# Designing a nanobody against the Arf-GAP domain of AGAP1

The target is the Arf-GAP domain of Arf-GAP with GTPase, ANK repeat and PH domain-containing protein 1 (AGAP1) from Xenopus laevis. The site is a largely hydrophobic helical stretch flanked by loops, and the binder is a nanobody. Every structure and binding outcome here is a computed prediction, not a measurement.

Target sequence: ALALQSIRNLPGNSHCVDCDAQSPDWASLNLGALMCIECSGIHRNLGTHLSRVRSLDLDDWPPELIKVMSAIGNELANSVWEGSSQGHVKPCSESPREEKERWIRAKYEQRLFLSPLPCRD

Starting nanobody: QVQLVESGGGVVQPGRSLRLSCAASGFTGILASVGWYRQAPGKQRELVARIYIGTGKTNYADSVKGRFTISRDNSKNTMYLQMNSLKPEDTAVYYCAAITLDDGGWYYQHWGQGTQVTVSS

Predicted structure:
Amino acid sequence: ALALQSIRNLPGNSHCVDCDAQSPDWASLNLGALMCIECSGIHRNLGTHLSRVRSLDLDDWPPELIKVMSAIGNELANSVWEGSSQGHVKPCSESPREEKERWIRAKYEQRLFLSPLPCRD
Amino acid sequence: QVQLVESGGGVVQPGRSLRLSCAASGFTGILASVGWYRQAPGKQRELVARIYIGTGKTNYADSVKGRFTISRDNSKNTMYLQMNSLKPEDTAVYYCAAITLDDGGWYYQHWGQGTQVTVSS
Repeated sequence: ALALQSIRNLPGNSHCVDCDAQSPDWASLNLGALMCIECSGIHRNLGTHLSRVRSLDLDDWPPELIKVMSAIGNELANSVWEGSSQGHVKPCSESPREEKERWIRAKYEQRLFLSPLPCRD
Repeated sequence: QVQLVESGGGVVQPGRSLRLSCAASGFTGILASVGWYRQAPGKQRELVARIYIGTGKTNYADSVKGRFTISRDNSKNTMYLQMNSLKPEDTAVYYCAAITLDDGGWYYQHWGQGTQVTVSS
């Protein structure tokens, strides 16, 4: 319970990783990210090879999964997965489901927005 | 094979400074973040400082803000932690850590062996 609250408090986790809806209660275990219920449904349609969905509120959480989620969070996840929007517009919480699904599939299925390892000084 | 090697730990008096170094090699995939964690006796390992590679943004634990600075020398694959105004509560084993994203879309967290920092009079 306290460990789950610490996950909610990670940088970026106050808003859905994909649409910025407030107070996301669904996790993707392999992406290390929190998402709203609508985006979680879209993630389920991607399949477990791309996103493994779990409820923060409804499911039991073994310590090893809490550890994974605590290591990442939405800010880190999007620093990688939304490295470049490629001119696409990120949906908001009010966007139609179809727009959210197109964004989510482009982001995770097509990996269109990934940032490669940057060259930096 | 990812290797992280820490150096620079030691015993110092309160108020003094130490600089930790971490030499890194063998990364594959996307390097998502690098950082420092610490673990004091009887306590859980906690994040001290982290750099998100894709954006260059840094995060610090509240207990070290203003005193510790994380930095990275891209040309040498080396990360540093400058620790100023050290306090006895900073005593811990300090671990260099990195997070990579593999081709299959999974994050992996990599750890060094740790370097002891002891702050005592």

Numbering runs sequentially along each chain, without an antibody scheme. At the start, the nanobody's three binding loops divide the site: CDR1 meets target Val80 and Leu114, CDR2 lies over target Glu75 and Leu76, and CDR3 reaches target Arg52, Trp81 and Arg111. Each round changes the baseline, the best nanobody so far.

## The CDR1 edge and the CDR3 loop

Binder Leu31 has no steady contact with the target. Would the p.Leu31Met variant be a stronger or a weaker candidate for binding? Neither; the prediction is about the same, and the baseline stays. Methionine only grazes target Pro116, probably burying too little surface to matter.

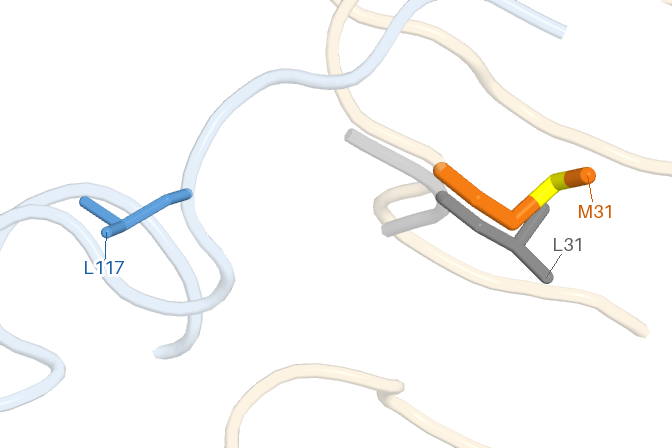
Binder change p.Leu31Met near target Leu117, with the old side chain in gray, the new in orange and target residues in blue. Here and below, any dashes link polar atoms that lie close in one sampled model; the text follows the consensus of the predictions, so the two can differ.

In CDR3, Asp103 hydrogen-bonds through its backbone to target Arg111, Gly104 brushes target His49 and Arg111, and Trp106 rests on target Asn30 and Arg52. Binder Tyr107 sits against target Leu31, Ile72 and Leu76 and hydrogen-bonds to target Trp81. Does a variant with p.Asp103Ala, p.Gly104Ala, p.Trp106Glu and p.Tyr107Phe lose affinity? No, predicted affinity is preserved, and the baseline stands.

Binder Ala103 keeps the backbone bond, Glu106 forms a salt bridge with target Arg52, and Phe107 trades the hydrogen bond for packing against target Ala77 and Trp81. The changes may be individually neutral or may cancel.

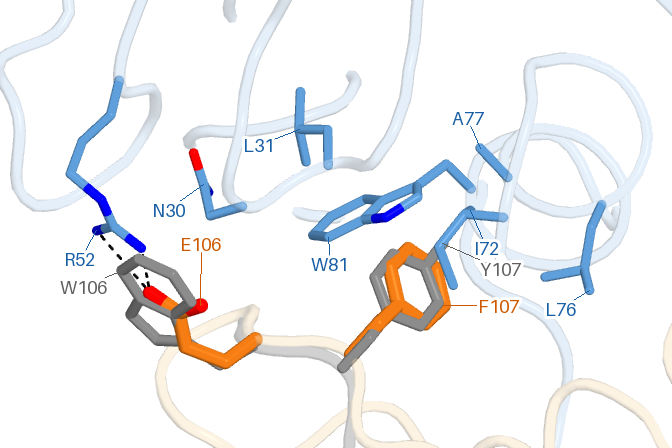
Changes p.Tyr107Phe and p.Trp106Glu among target Asn30, Arg52, Leu76 and Trp81.

## The target helix and the Arg111 loop

Binder Tyr52 lies on target Glu75 and Leu76 and hydrogen-bonds to the glutamate, while binder Ser33 just reaches the leucine. If the baseline acquires p.Ser33Ala and p.Tyr52Gly, plus p.Gly104Asn and p.Trp106Glu in CDR3, which direction would binding move? Far downward, the model predicts, so the set is dropped.

Binder Ala33 now meets target Leu76 and binder Glu106 pairs with target Arg52, but the new glycine hardly touches the helix. Losing the ring's packing is a plausible cause, though this round cannot isolate it.

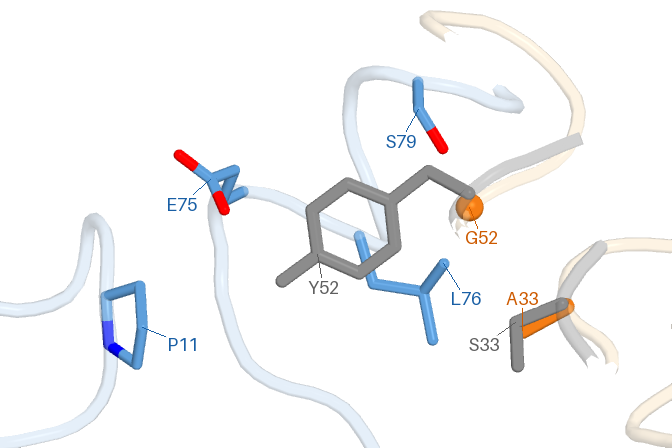
Changes p.Tyr52Gly and p.Ser33Ala beside target Glu75, Leu76 and Ser79.

Binder Gly104 only skims target His49 and Arg111. Does p.Gly104Ala alone help or harm? It probably harms predicted binding and is not kept. Alanine makes the same faint contacts, so they do not explain the result.

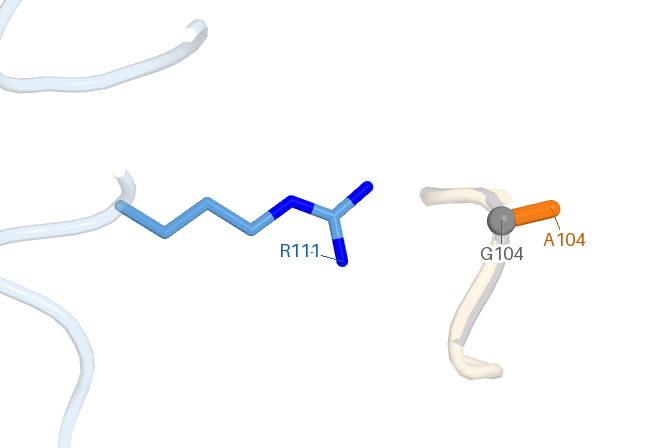
Change p.Gly104Ala next to target Arg111.

Binder Gly54 grazes target Ser79, close to where binder Tyr52 covers the helix. What do p.Tyr52Leu and p.Gly54Ile, together with p.Gly104Ala and p.Trp106Glu, do for binding? They improve it in the model, and all four enter the baseline.

The nanobody shifts its pose. Its Leu52 packs against target Glu75 and Leu76, its Ile54 meets target Val80, and its Ala104 backbone bonds to target Arg111. Binder Glu106 merely brushes target Asn30. The new seating may suit the helix better, but no single change can take the credit here.

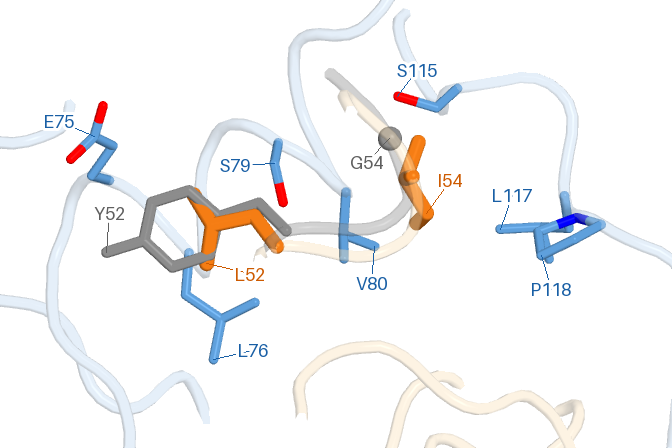
Changes p.Tyr52Leu and p.Gly54Ile along target Glu75, Leu76, Ser79 and Val80.

Binder Ile54 now leans on target Val80. Would the reversal p.Ile54Gly make a stronger or a weaker candidate? Slightly stronger, by prediction, and it becomes the baseline. Glycine gives up that contact, while binder Leu52 gains target Ser79 and binder Ile99 gains target Ile72. Less bulk may let the loop settle, and the preceding gain apparently comes from among the other three changes.

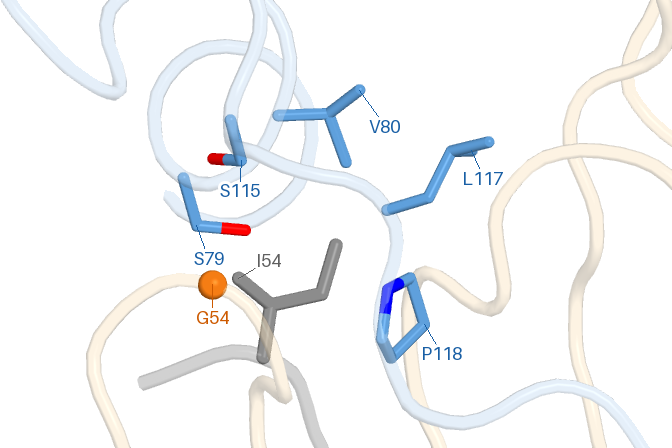
Change p.Ile54Gly near target Ser79 and Val80.

Binder Lys57 lies against target Glu75 and forms a salt bridge with it. Does the p.Lys57Tyr variant lose affinity? No, modelled affinity holds, and the baseline keeps lysine. Tyrosine scarcely reaches the glutamate, suggesting that this salt bridge contributes little.

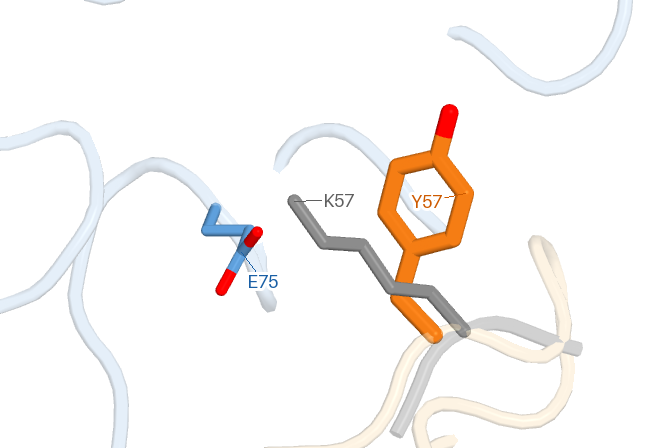
Change p.Lys57Tyr beside target Glu75.

Binder Leu52 covers target Glu75, Leu76 and Ser79. If the baseline acquires p.Leu52Tyr, which way would binding move? Downward, according to the prediction, so leucine stays. Tyrosine keeps the first two contacts but not the third, and binder Asn59 loses a hydrogen bond to target Glu75. This single change shows leucine is favored here, perhaps because it fits the helix more snugly than a long, rigid ring.

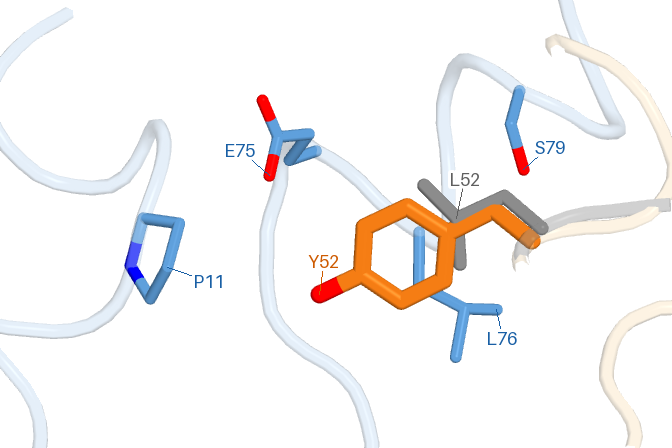
Change p.Leu52Tyr against target Glu75, Leu76 and Ser79.

## The hydrophobic patch around Leu76 and Trp81

Binder Leu101 rests on target Trp81. Does p.Leu101Met help or harm? Neither, really, in the model, and the baseline is unchanged. Methionine keeps that contact and adds target Val80, so either hydrophobic side chain seems adequate.

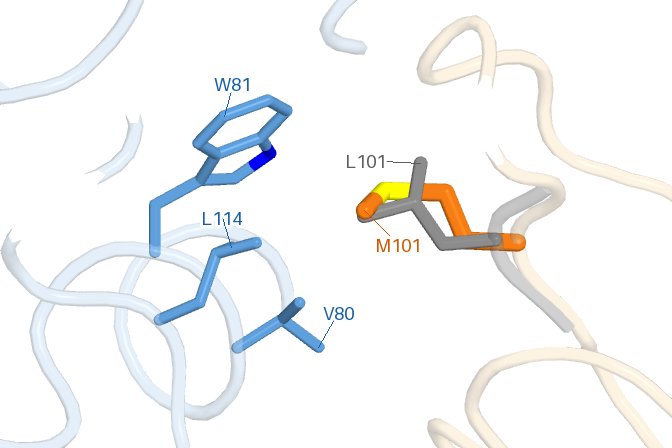
Change p.Leu101Met with target Val80, Trp81 and Leu114.

Binder Asp102 and Tyr108 have no steady target contacts, the Asp103 backbone bonds to target Arg111, and binder Tyr107 touches target Leu31, Ile72 and Trp81. What do p.Asp102Gly, p.Asp103Ser, p.Tyr107Phe and p.Tyr108Ile do to binding? They have essentially no predicted effect and are not adopted.

Binder Ser103 keeps the backbone bond, which seems to need no particular side chain. Binder Phe107 spreads onto target Leu76, Ala77 and Val80, while the new glycine and isoleucine make little or no contact. Losses elsewhere could offset the extra packing.

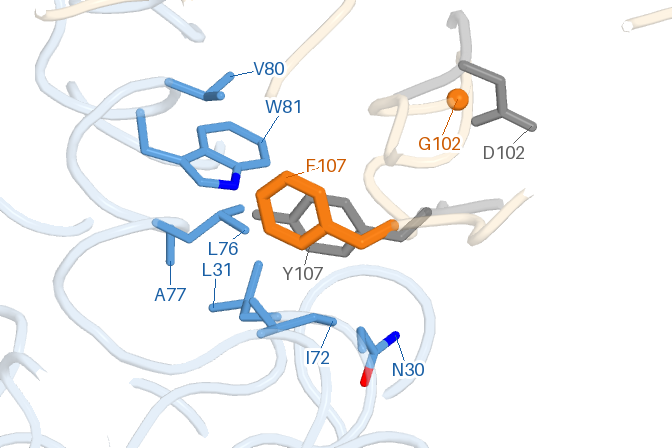
Changes p.Tyr107Phe and p.Asp102Gly with target Leu31, Ile72, Leu76 and Trp81.

On the helix, binder Ser33 grazes target Leu76, binder Leu52 covers that residue and its neighbors, and binder Ile99 touches target Ile72. The binder's Ala104 backbone bonds to target Arg111. Would p.Ser33Ala, p.Leu52Tyr, p.Ile99Leu and p.Ala104Asp make a stronger or a weaker candidate? Weaker, the model suggests, and none is kept.

Binder Ala33 and Leu99 both meet target Leu76, binder Arg50 loses its contact there, and Asp104 lacks the backbone bond. Binder Tyr52 hydrogen-bonds to target Glu75, yet remains a likely contributor to the drop, given its result alone.

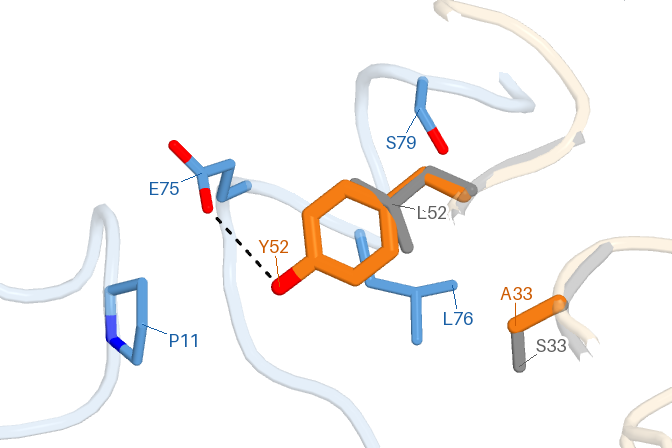
Changes p.Leu52Tyr and p.Ser33Ala over target Glu75, Leu76 and Ser79.

## Glu75 and the target's C-terminal tail

Binder Lys57 still pairs with target Glu75. Does the p.Lys57Gln variant lose affinity? No, computed affinity is about the same, and the baseline stays. Glutamine makes only glancing contact with the glutamate, a second sign that the charge is dispensable.

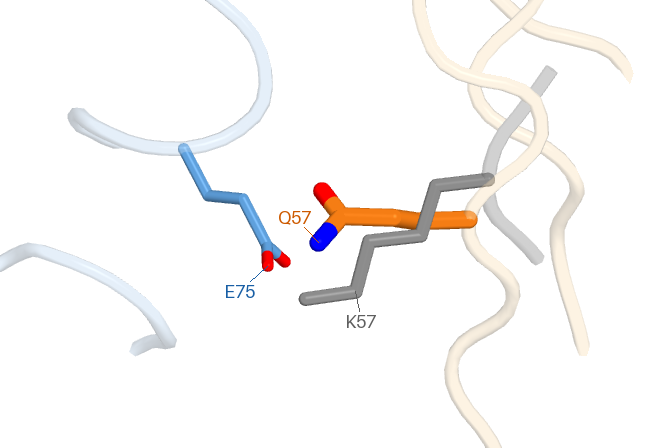
Change p.Lys57Gln beside target Glu75.

Binder Leu31 remains without a steady partner. With p.Leu31Val, where would binding move? Probably nowhere; the prediction stays flat and leucine remains. Valine and binder Phe27 both touch target Cys119, but that residue lies in the tail of this construct, which may be too mobile to offer much grip.

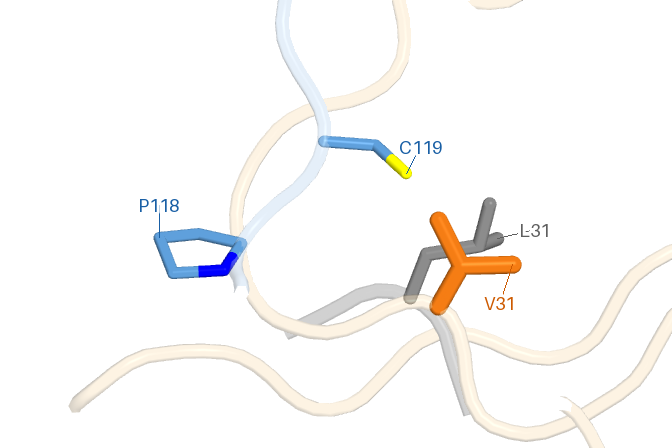
Change p.Leu31Val near target Pro118 and Cys119.

Beyond the unengaged Leu31, binder Ser33 and Gly54 skim target Leu76 and Ser79, respectively, and binder Ile99 sits on target Ile72. Do p.Leu31Val, p.Ser33Val, p.Gly54Arg and p.Ile99Leu help or harm? They harm predicted binding and are discarded.

Binder Arg54 reaches target Ser79, Ser115 and Pro118 and bonds to the backbone of target Pro116. Binder Val33 and Leu99 converge on target Leu76. The added bulk may disturb the fit along the helix, though the cause is not isolated.

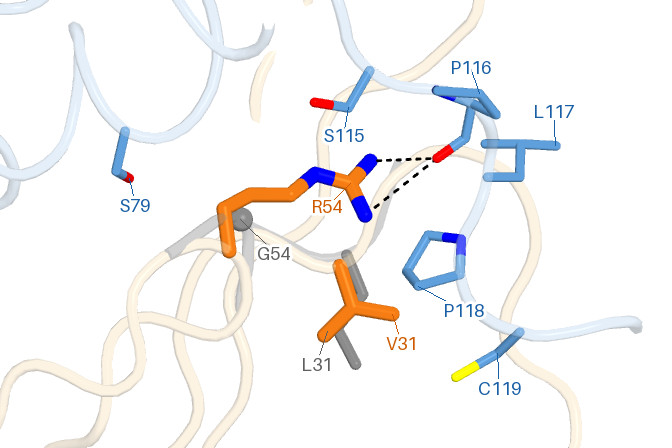
Changes p.Gly54Arg and p.Leu31Val with target Ser79 and Ser115 through Cys119.

## CDR3 against the helix

Binder Tyr107 lies against target Leu31 and Ile72 and hydrogen-bonds to target Trp81. What does p.Tyr107Phe alone do for binding? It slightly improves the prediction and joins the baseline. Without the hydroxyl, the ring packs against all three residues and target Leu76. This patch seems to prefer a fully nonpolar ring, a small advantage that companion changes may have masked in earlier rounds.

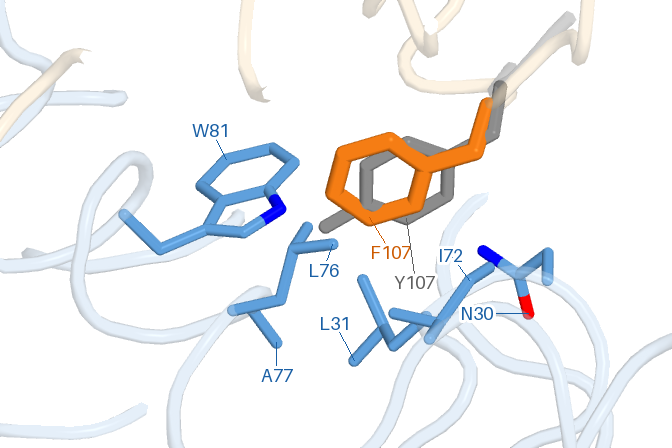
Change p.Tyr107Phe among target Leu31, Ile72, Leu76 and Trp81.

## The whole interface

The best design carries p.Tyr52Leu, p.Gly104Ala, p.Trp106Glu and p.Tyr107Phe. It is predicted to bind far better than the start, with a confidently modelled interface.

Final nanobody: QVQLVESGGGVVQPGRSLRLSCAASGFTGILASVGWYRQAPGKQRELVARILIGTGKTNYADSVKGRFTISRDNSKNTMYLQMNSLKPEDTAVYYCAAITLDDAGEFYQHWGQGTQVTVSS

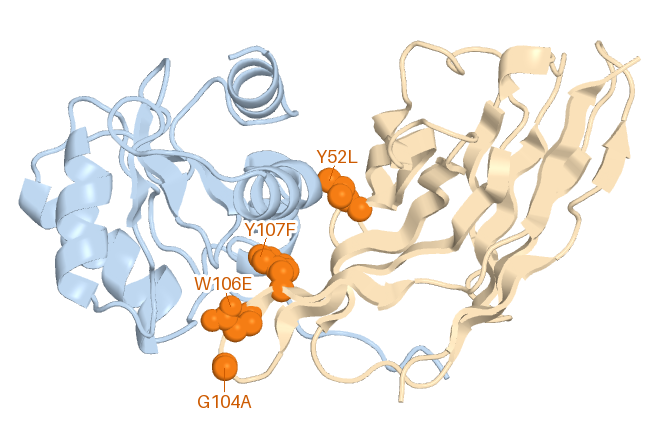
The final complex, with the target in pale blue, the binder in pale orange and side chains that differ from the start as orange spheres.

The predictions favor well-fitted hydrophobic side chains along the target helix. The clearest cases are leucine at binder position 52, over target Glu75, Leu76 and Ser79, and, more modestly, phenylalanine at 107, among target Leu31, Ile72, Leu76 and Trp81. Either leucine or methionine serves at binder position 101.

Polar contacts surround this core. Binder Arg50, Lys57 and Asn59 engage target Glu75, although the lysine is replaceable. The binder backbone at 103 and 104 bonds to target Arg111, and binder Glu106 pairs with target Arg52. Binder Ala104 and Glu106 are supported only as part of a combination, and the alanine alone is probably unfavorable in the starting design.

The predictions argue against tyrosine at binder position 52, and probably glycine too. At 54, glycine does slightly better than isoleucine, and arginine appears only in a weaker combination, as do all changes at 33 and 99. Extra contacts with the target's tail bring no evident predicted gain, so the fit against the helix deserves attention first.